# Mutating a minibinder against a Mesorhizobium SET domain protein

A helical phenylalanine is the landmark of this site, with acidic residues to one side and a histidine and arginines to the other. It belongs to the target, a SET domain-containing protein-lysine N-methyltransferase from an unclassified Mesorhizobium. All structures and binding effects here are model predictions, so experiments could tell a different story.

Target sequence: MMVDRIFDRSNAVYVKNVPGKGRGVFANVPFKIGDLIECAPTWGFDDVAGSLIDNTGLFEYYFVRHRRKREIDHNTGYVVFGFIAIVNHSLNPNAKIIWSDHDSGAWASIVATRDIKVDEEITHHYTNVSAYPPHIKFIE

Starting 67-residue minibinder: SDRFEGLTPAVRAFLRELIHEVTVPPADLIREAIEELSGEELQQAADWLRENNQAMYELFMKILGEQ

Modelled complex:
């Protein structure tokens, strides 16, 4: 019985609550290194919208692109309309996020960086404040 | 109530990037910020990180001391 699983339209991934961790995105099919897991459209927002969003729960879910890109398009951040926004960070991830730009706007993709088995959680590199790397030793 | 209350736009943009940019290593983002933020703005960023993420504060201060 697949209680508490919500599948995507292609049936390739599912969402499940992980006790003590919140929701996670999991493989429902095997992925090989280099496989596209999802390509999702985004909504870019400016600093006015961002200042409001930063005081909401959406703060935990939006993405930012590197400063040089923001200087060109003036988007402070992006809401990703896909499972990518729910994918957890890991110190040992099995996927990565890639941006692409089209006439239809910015798109975010998540691509396997190693083989992923069915029921394995999909994770990506973390830059979130709560998921930063373990202790960094400072040499004195 | 504002998560970034009292911070300049440049410091806010840096902190948003440090938190939400998932393709660039944090150390590289910090090195860029050190070259572009004022001393007062670097202090604002340091203070915010000390209150909100001790591990990133330590990385920030390490890289700042190398400059």
């Amino acid at each position: 019985m697949m209680v508490d699983r919500i599948f995507d339209r292609s049936n390739a991934v599912y969402v499940k609550n992980v006790p003590g961790k919140g929701r996670g995105v999991f493989a429902n099919v095997p992925f090989k290194i280099g496989d596209l897991i999802e390509c999702a459209p985004t909504w870019g927002f400016d600093d006015v919208a961002g200042s409001l969003i930063d005081n909401t729960g959406l703060f935990e879910y939006y993405f930012v692109r590197h400063r040089r890109k923001r200087e060109i398009d003036h988007n402070t951040g992006y809401v990703v309309f896909g499972f990518i926004a729910i994918v957890n960070h890991s110190l040992n991830p099995n996927a990565k996020i890639i941006w692409s730009d089209h006439d239809s706007g910015a798109w975010a993709s998540i691509v396997a960086t190693r083989d992923i088995k069915v029921d394995e959680e999909i994770t990506h590199h973390y830059t979130n404040v709560s998921a930063y790397p373990p202790h960094i030793k400072f040499i004195e | 109530s504002d998560r970034f209350e009292g911070l300049t736009p440049a410091v806010r943009a840096f902190l948003r990037e440090l938190i939400h940019e998932v393709t660039v290593p944090p150390a590289d983002l910090i090195r860029e910020a050190i070259e572009e933020l004022s001393g007062e703005e670097l202090q604002q960023a340091a203070d915010w990180l000390r209150e909100n993420n001790q591990a990133m504060y330590e990385l920030f201060m390490k890289i700042l001391g190398e400059q």

The binder's first helix lies against target Asp47, Asp54 and Phe59 through Val64. The following loop reaches target Ile97, and the second helix meets target His66 and Arg67. Mutations are always in the binder, and each round is compared with the parent sequence, the best design up to that point.

## Round 1: R16Y+E21W

R16Y+E21W is far less likely to bind, by the model. In the parent, Arg16 on the first helix forms salt bridges with target Asp47 and Asp54, while loop residue Glu21 lies along target Val64 through His66. Tyrosine cannot replace that positive charge, and tryptophan adds considerable bulk. The variant has no reliable pose, so either could be responsible.

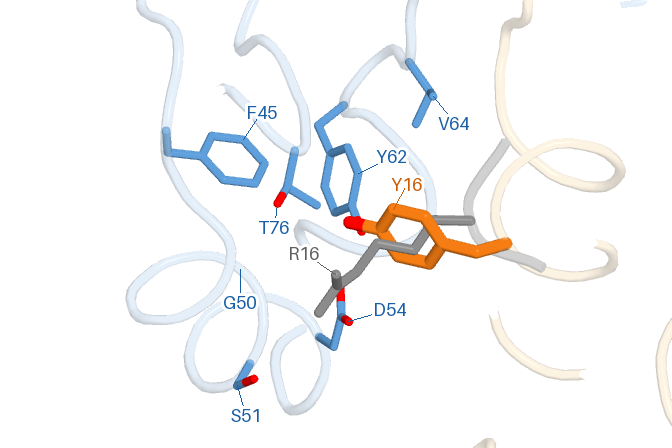
R16Y near target Asp54, Tyr62 and Thr76, with the old side chain gray, the new one orange and target residues blue. Throughout, dashed lines are the polar contacts of just the one model drawn; only those that persist from model to model count as bonds in the text.

## Round 2: E17A+L18H

For E17A+L18H, the predicted effect is strongly negative. Binder Glu17 touches target Val64, hydrogen-bonds to the Arg67 backbone and pairs with Arg70. Alanine lacks the reach and charge for this. Binder Leu18 has no steady target contact, though histidine might disturb the helix's own packing. No dependable complex emerges.

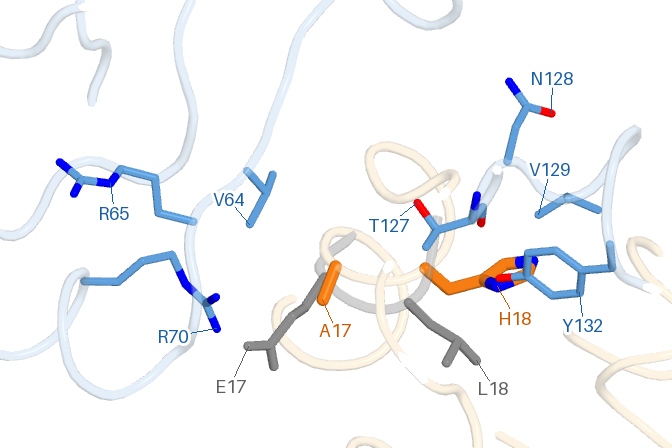
E17A+L18H laid onto the parent's pose, near target Val64, Arg70 and Tyr132.

## Round 3: R16K+L18K+L59P

R16K+L18K+L59P is predicted to bind much more weakly, and the model cannot place it confidently. Lysine keeps Arg16's charge but lacks the broad guanidinium group suited to bridging target aspartates. Neither binder leucine holds a steady target contact, but proline could break the last helix, so this says little about lysine alone.

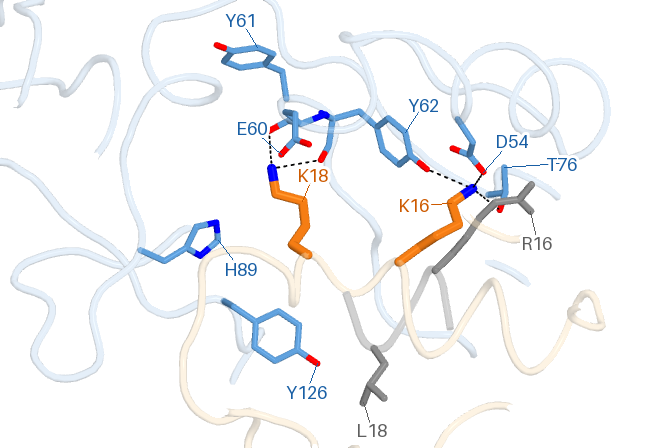
R16K and L18K with target Asp54, Tyr62 and Thr76.

## Round 4: S1N+H20Y

S1N+H20Y is predicted to be deleterious. Binder Ser1 only grazes target Asn55, whereas His20 nestles among target Phe59, Tyr62, Phe63 and Val64 and hydrogen-bonds to the Phe59 backbone. Tyrosine's longer ring may fit poorly there, although the variant's pose is too uncertain to tell.

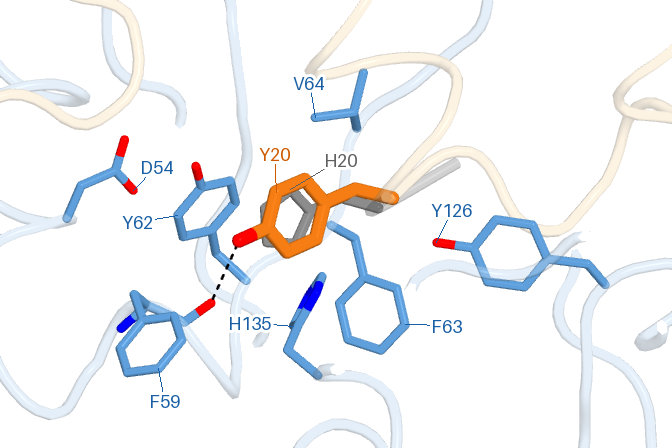
H20Y among target Phe59, Tyr62, Phe63 and Val64.

## Round 5: R12N+H20M

With R12N+H20M, the binder is much less likely to bind, by the model. Asparagine cannot keep Arg12's salt bridge to target Asp47, and methionine offers hydrophobic contact without His20's hydrogen-bonding ring. Both losses are plausible causes, and there is no trustworthy pose to inspect.

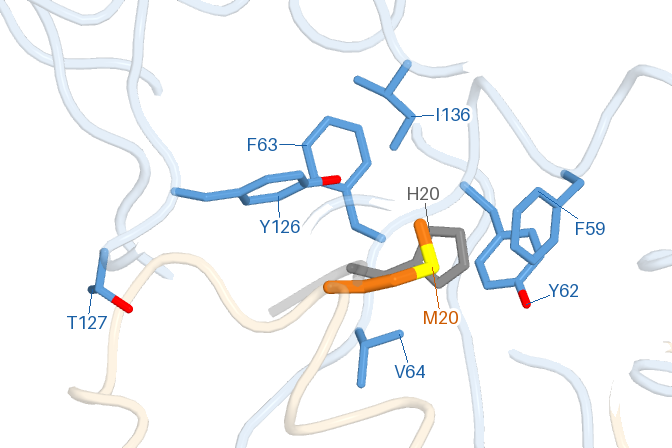
H20M beside target Phe59, Tyr62 and Val64.

## Round 6: D2E+V22P

D2E+V22P is predicted to bind more tightly and becomes the parent sequence. Where Asp2 only brushed target Asn55, Glu2 hydrogen-bonds to it through the backbone. Pro22 keeps valine's packing against target Phe63 and Ile97 but leaves His124, while neighboring binder Glu21 gains a hydrogen bond to target Trp99. Proline may stiffen this loop in a useful shape.

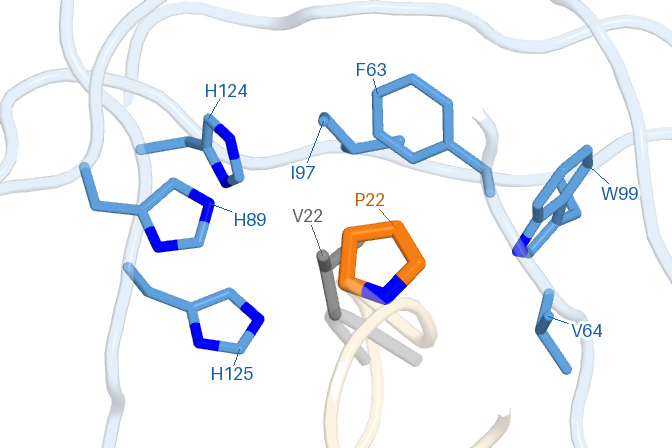
V22P with target Phe63, Ile97 and His124.

## Round 7: P22L+E32A+L59W

The predicted effect of P22L+E32A+L59W is negative. The pose shifts, and Leu22 sits against target His89 and His125 instead of Phe63 and Ile97. On the second helix, Ala32 gives up glutamate's hydrogen bond to target His66 and salt bridge to Arg67. Binder Trp59 loses leucine's contact with target Tyr132. The cost could be spread across these changes.

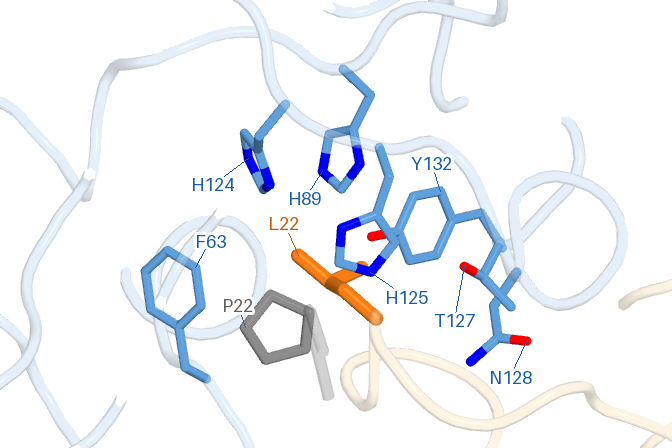
P22L near target Phe63, His89 and His125.

## Round 8: T23N+M56L

T23N+M56L is predicted to be beneficial, and both mutations are carried forward. In the binder's loop, Thr23 rests on target Ile97 and Trp99, while Asn23 instead hydrogen-bonds to the Ile97 backbone. On the last helix, Leu56 drops methionine's contact with target Tyr132. Binder Arg12 and Arg16 also gain hydrogen bonds to target Ser51, so better overall seating may contribute.

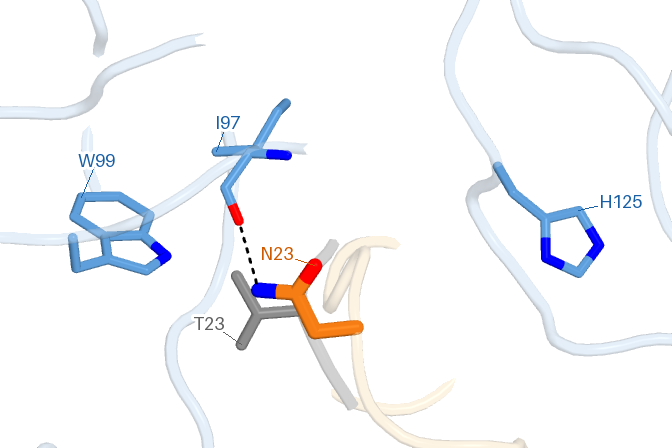
T23N beside target Ile97 and Trp99.

## Round 9: R12H+A13F+N23Y

R12H+A13F+N23Y is predicted to be strongly deleterious, with no convincing pose. Histidine is shorter than Arg12 and mostly neutral, a poor substitute opposite target Asp47 and Ser51. Phenylalanine adds bulk where Ala13 just reaches target Arg70 and Thr76, and tyrosine removes the small amide facing the target's Ile97 backbone.

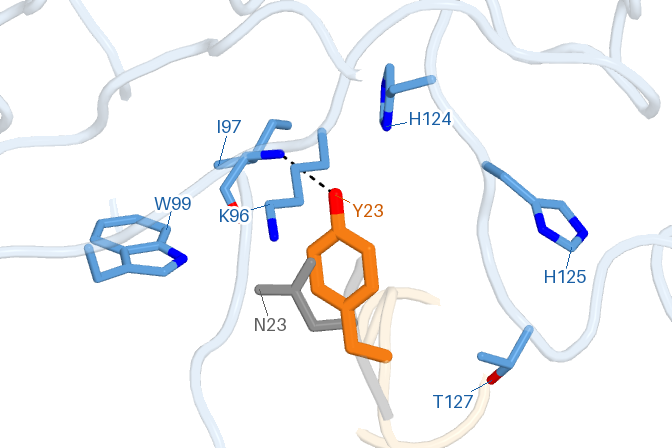
N23Y near target Lys96, Ile97 and Trp99.

## Round 10: V24T+N53S+A55K

V24T+N53S+A55K is more likely to bind, by the model, and takes over as the parent sequence. Threonine keeps valine's branched shape against target His66 and adds a hydrogen bond to it. Binder Ser53 and Lys55, at positions previously without steady contact, only skim the target around Ala131. Meanwhile, binder Glu32 and Glu35 engage target Arg68, though Glu17 loses its salt bridge to Arg70. The new hydroxyl is an appealing explanation, but it is not tested alone.

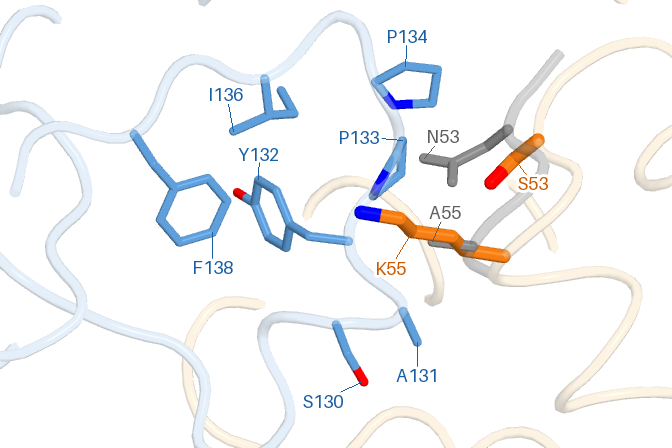
A55K and N53S near target Ser130, Ala131 and Pro133.

## Round 11: S1M+E2S+E32D

S1M+E2S+E32D is predicted to bind more weakly. Binder Met1 is as peripheral as serine, and Ser2 loosens the contact with target Asn55. Asp32 keeps its charge but no longer holds target His66 or Arg68, and binder Thr24 also loses its hydrogen bond to His66. Reach seems to matter here as well as charge.

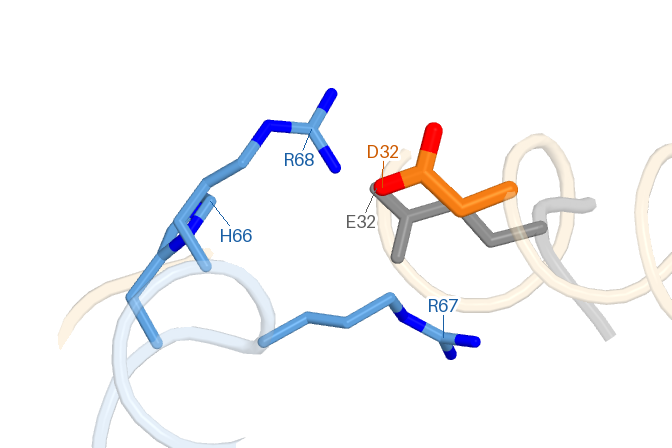
E32D with target His66, Arg67 and Arg68.

## Round 12: R16E+I19V

For R16E+I19V, the predicted effect is large and negative, and the binder finds no well-defined position. Glu16 would face target Asp47 and Asp54 with like charge, probably turning attraction into repulsion. Valine also trims the side chain that Ile19 lays against target Phe59 and Pro133.

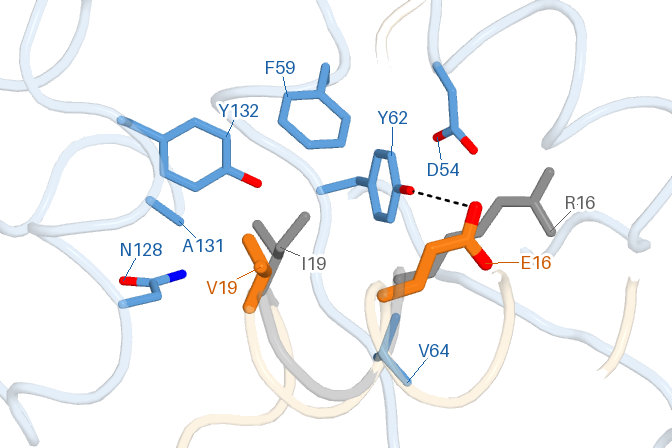
R16E+I19V near target Asp54, Phe59 and Tyr62.

## Round 13: H20W+K55L

H20W+K55L is less likely to bind, by the model. Trp20 retains the hydrogen bond to the target's Phe59 backbone, but loses the one to Tyr62 and trades contact with Phe63 for Glu60. Binder Pro22 also leaves target Phe63, suggesting that the larger ring displaces the loop. Leu55 settles on target Ala131, apparently without compensating.

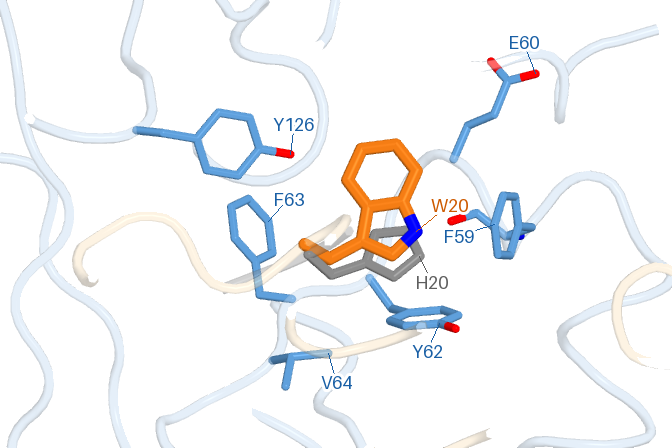
H20W among target Phe59, Glu60, Tyr62 and Phe63.

## Round 14: S1Y+F4L+E17R

S1Y+F4L+E17R is predicted to bind far more weakly. Binder Tyr1 gains packing on target Asn55, but Leu4 loses phenylalanine's contact with target Phe59 and scarcely reaches Asp54. Arg17 keeps only target Val64, giving up glutamate's contact with His66 and its salt bridge to Arg67. Positive charge is probably a poor match for this basic stretch.

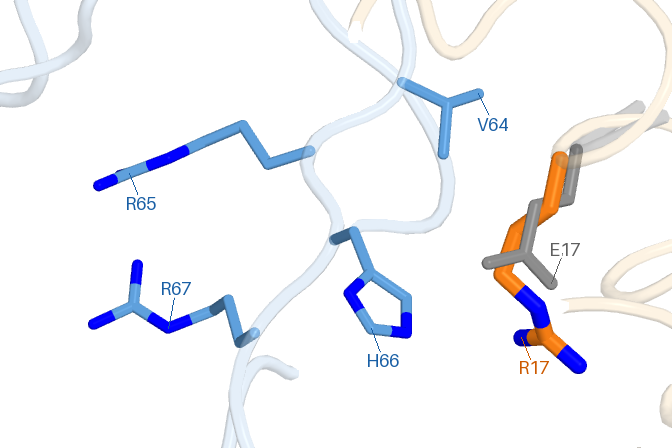
E17R facing target Val64, Arg65, His66 and Arg67.

## Round 15: E35I+E36K

E35I+E36K is predicted to be highly deleterious. In the parent's second helix, Glu35 pairs with target Arg68, and Glu36 with Arg67 and Arg68. Ile35 makes no lasting contact, while Lys36 puts positive charge beside Arg68. Both mutations erode the same charge complementarity, which likely explains the drop.

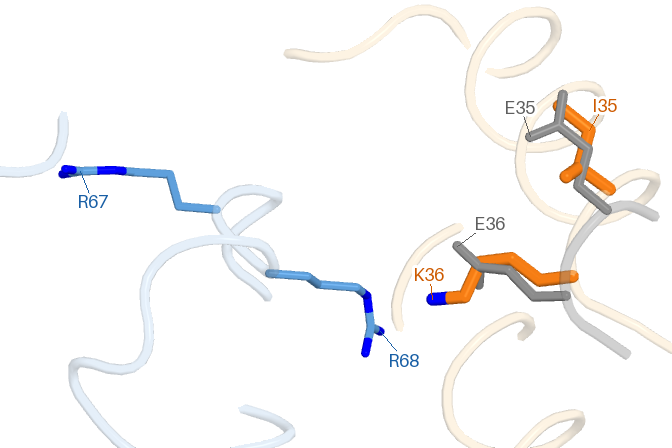
E36K and E35I opposite target Arg67 and Arg68.

## Round 16: R3I+T24V

With R3I+T24V, the predicted effect is negative. Ile3, in the binder's opening loop, packs against target Asp54, Phe59 and Ile136 but loses arginine's hydrogen bond to the Asp54 backbone. Val24 gives up the hydrogen bond to target His66, although its backbone finds target Thr127. Added hydrophobic contact does not appear to repay the lost side-chain hydrogen bonds.

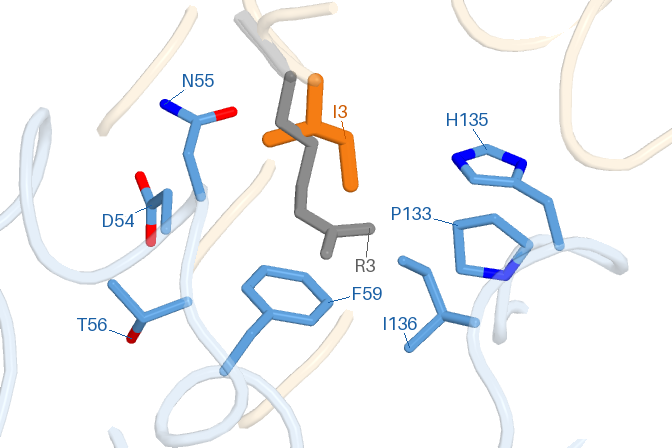
R3I near target Asp54, Phe59 and Ile136.

## The resulting design

The best design is the round 10 sequence, carrying D2E+V22P+T23N+V24T+N53S+A55K+M56L. It has a confidently modelled interface and is predicted to bind much more tightly than the starting binder.

Final sequence: SERFEGLTPAVRAFLRELIHEPNTPPADLIREAIEELSGEELQQAADWLRENSQKLYELFMKILGEQ

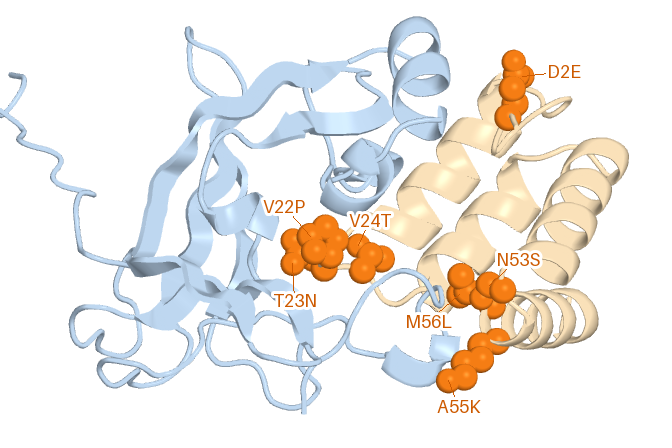
The final complex, with the target pale blue, the binder pale orange and side chains that differ from the start as orange spheres.

## What this target wants

Every round combines mutations, so preferences at individual positions are inferences. The predictions favor matching the site's opposite charges: binder arginines at 12 and 16 for target Asp47 and Asp54, and binder glutamates at 17, 32, 35 and 36 for target His66, Arg67 and Arg68.

Between those patches, they favor binder His20, which combines compact packing with hydrogen bonds to the target backbone. Variants with tyrosine, methionine or tryptophan there all fare worse. Binder Arg3, Phe4 and Ile19 cover target Phe59. In the loop, the favored set is Pro22 against target Phe63 and Ile97, Asn23 for the Ile97 backbone, and Thr24 for His66.

By the model, the things to avoid are removing or reversing the paired charges, shortening Glu32, and putting larger side chains at binder positions 20 through 23.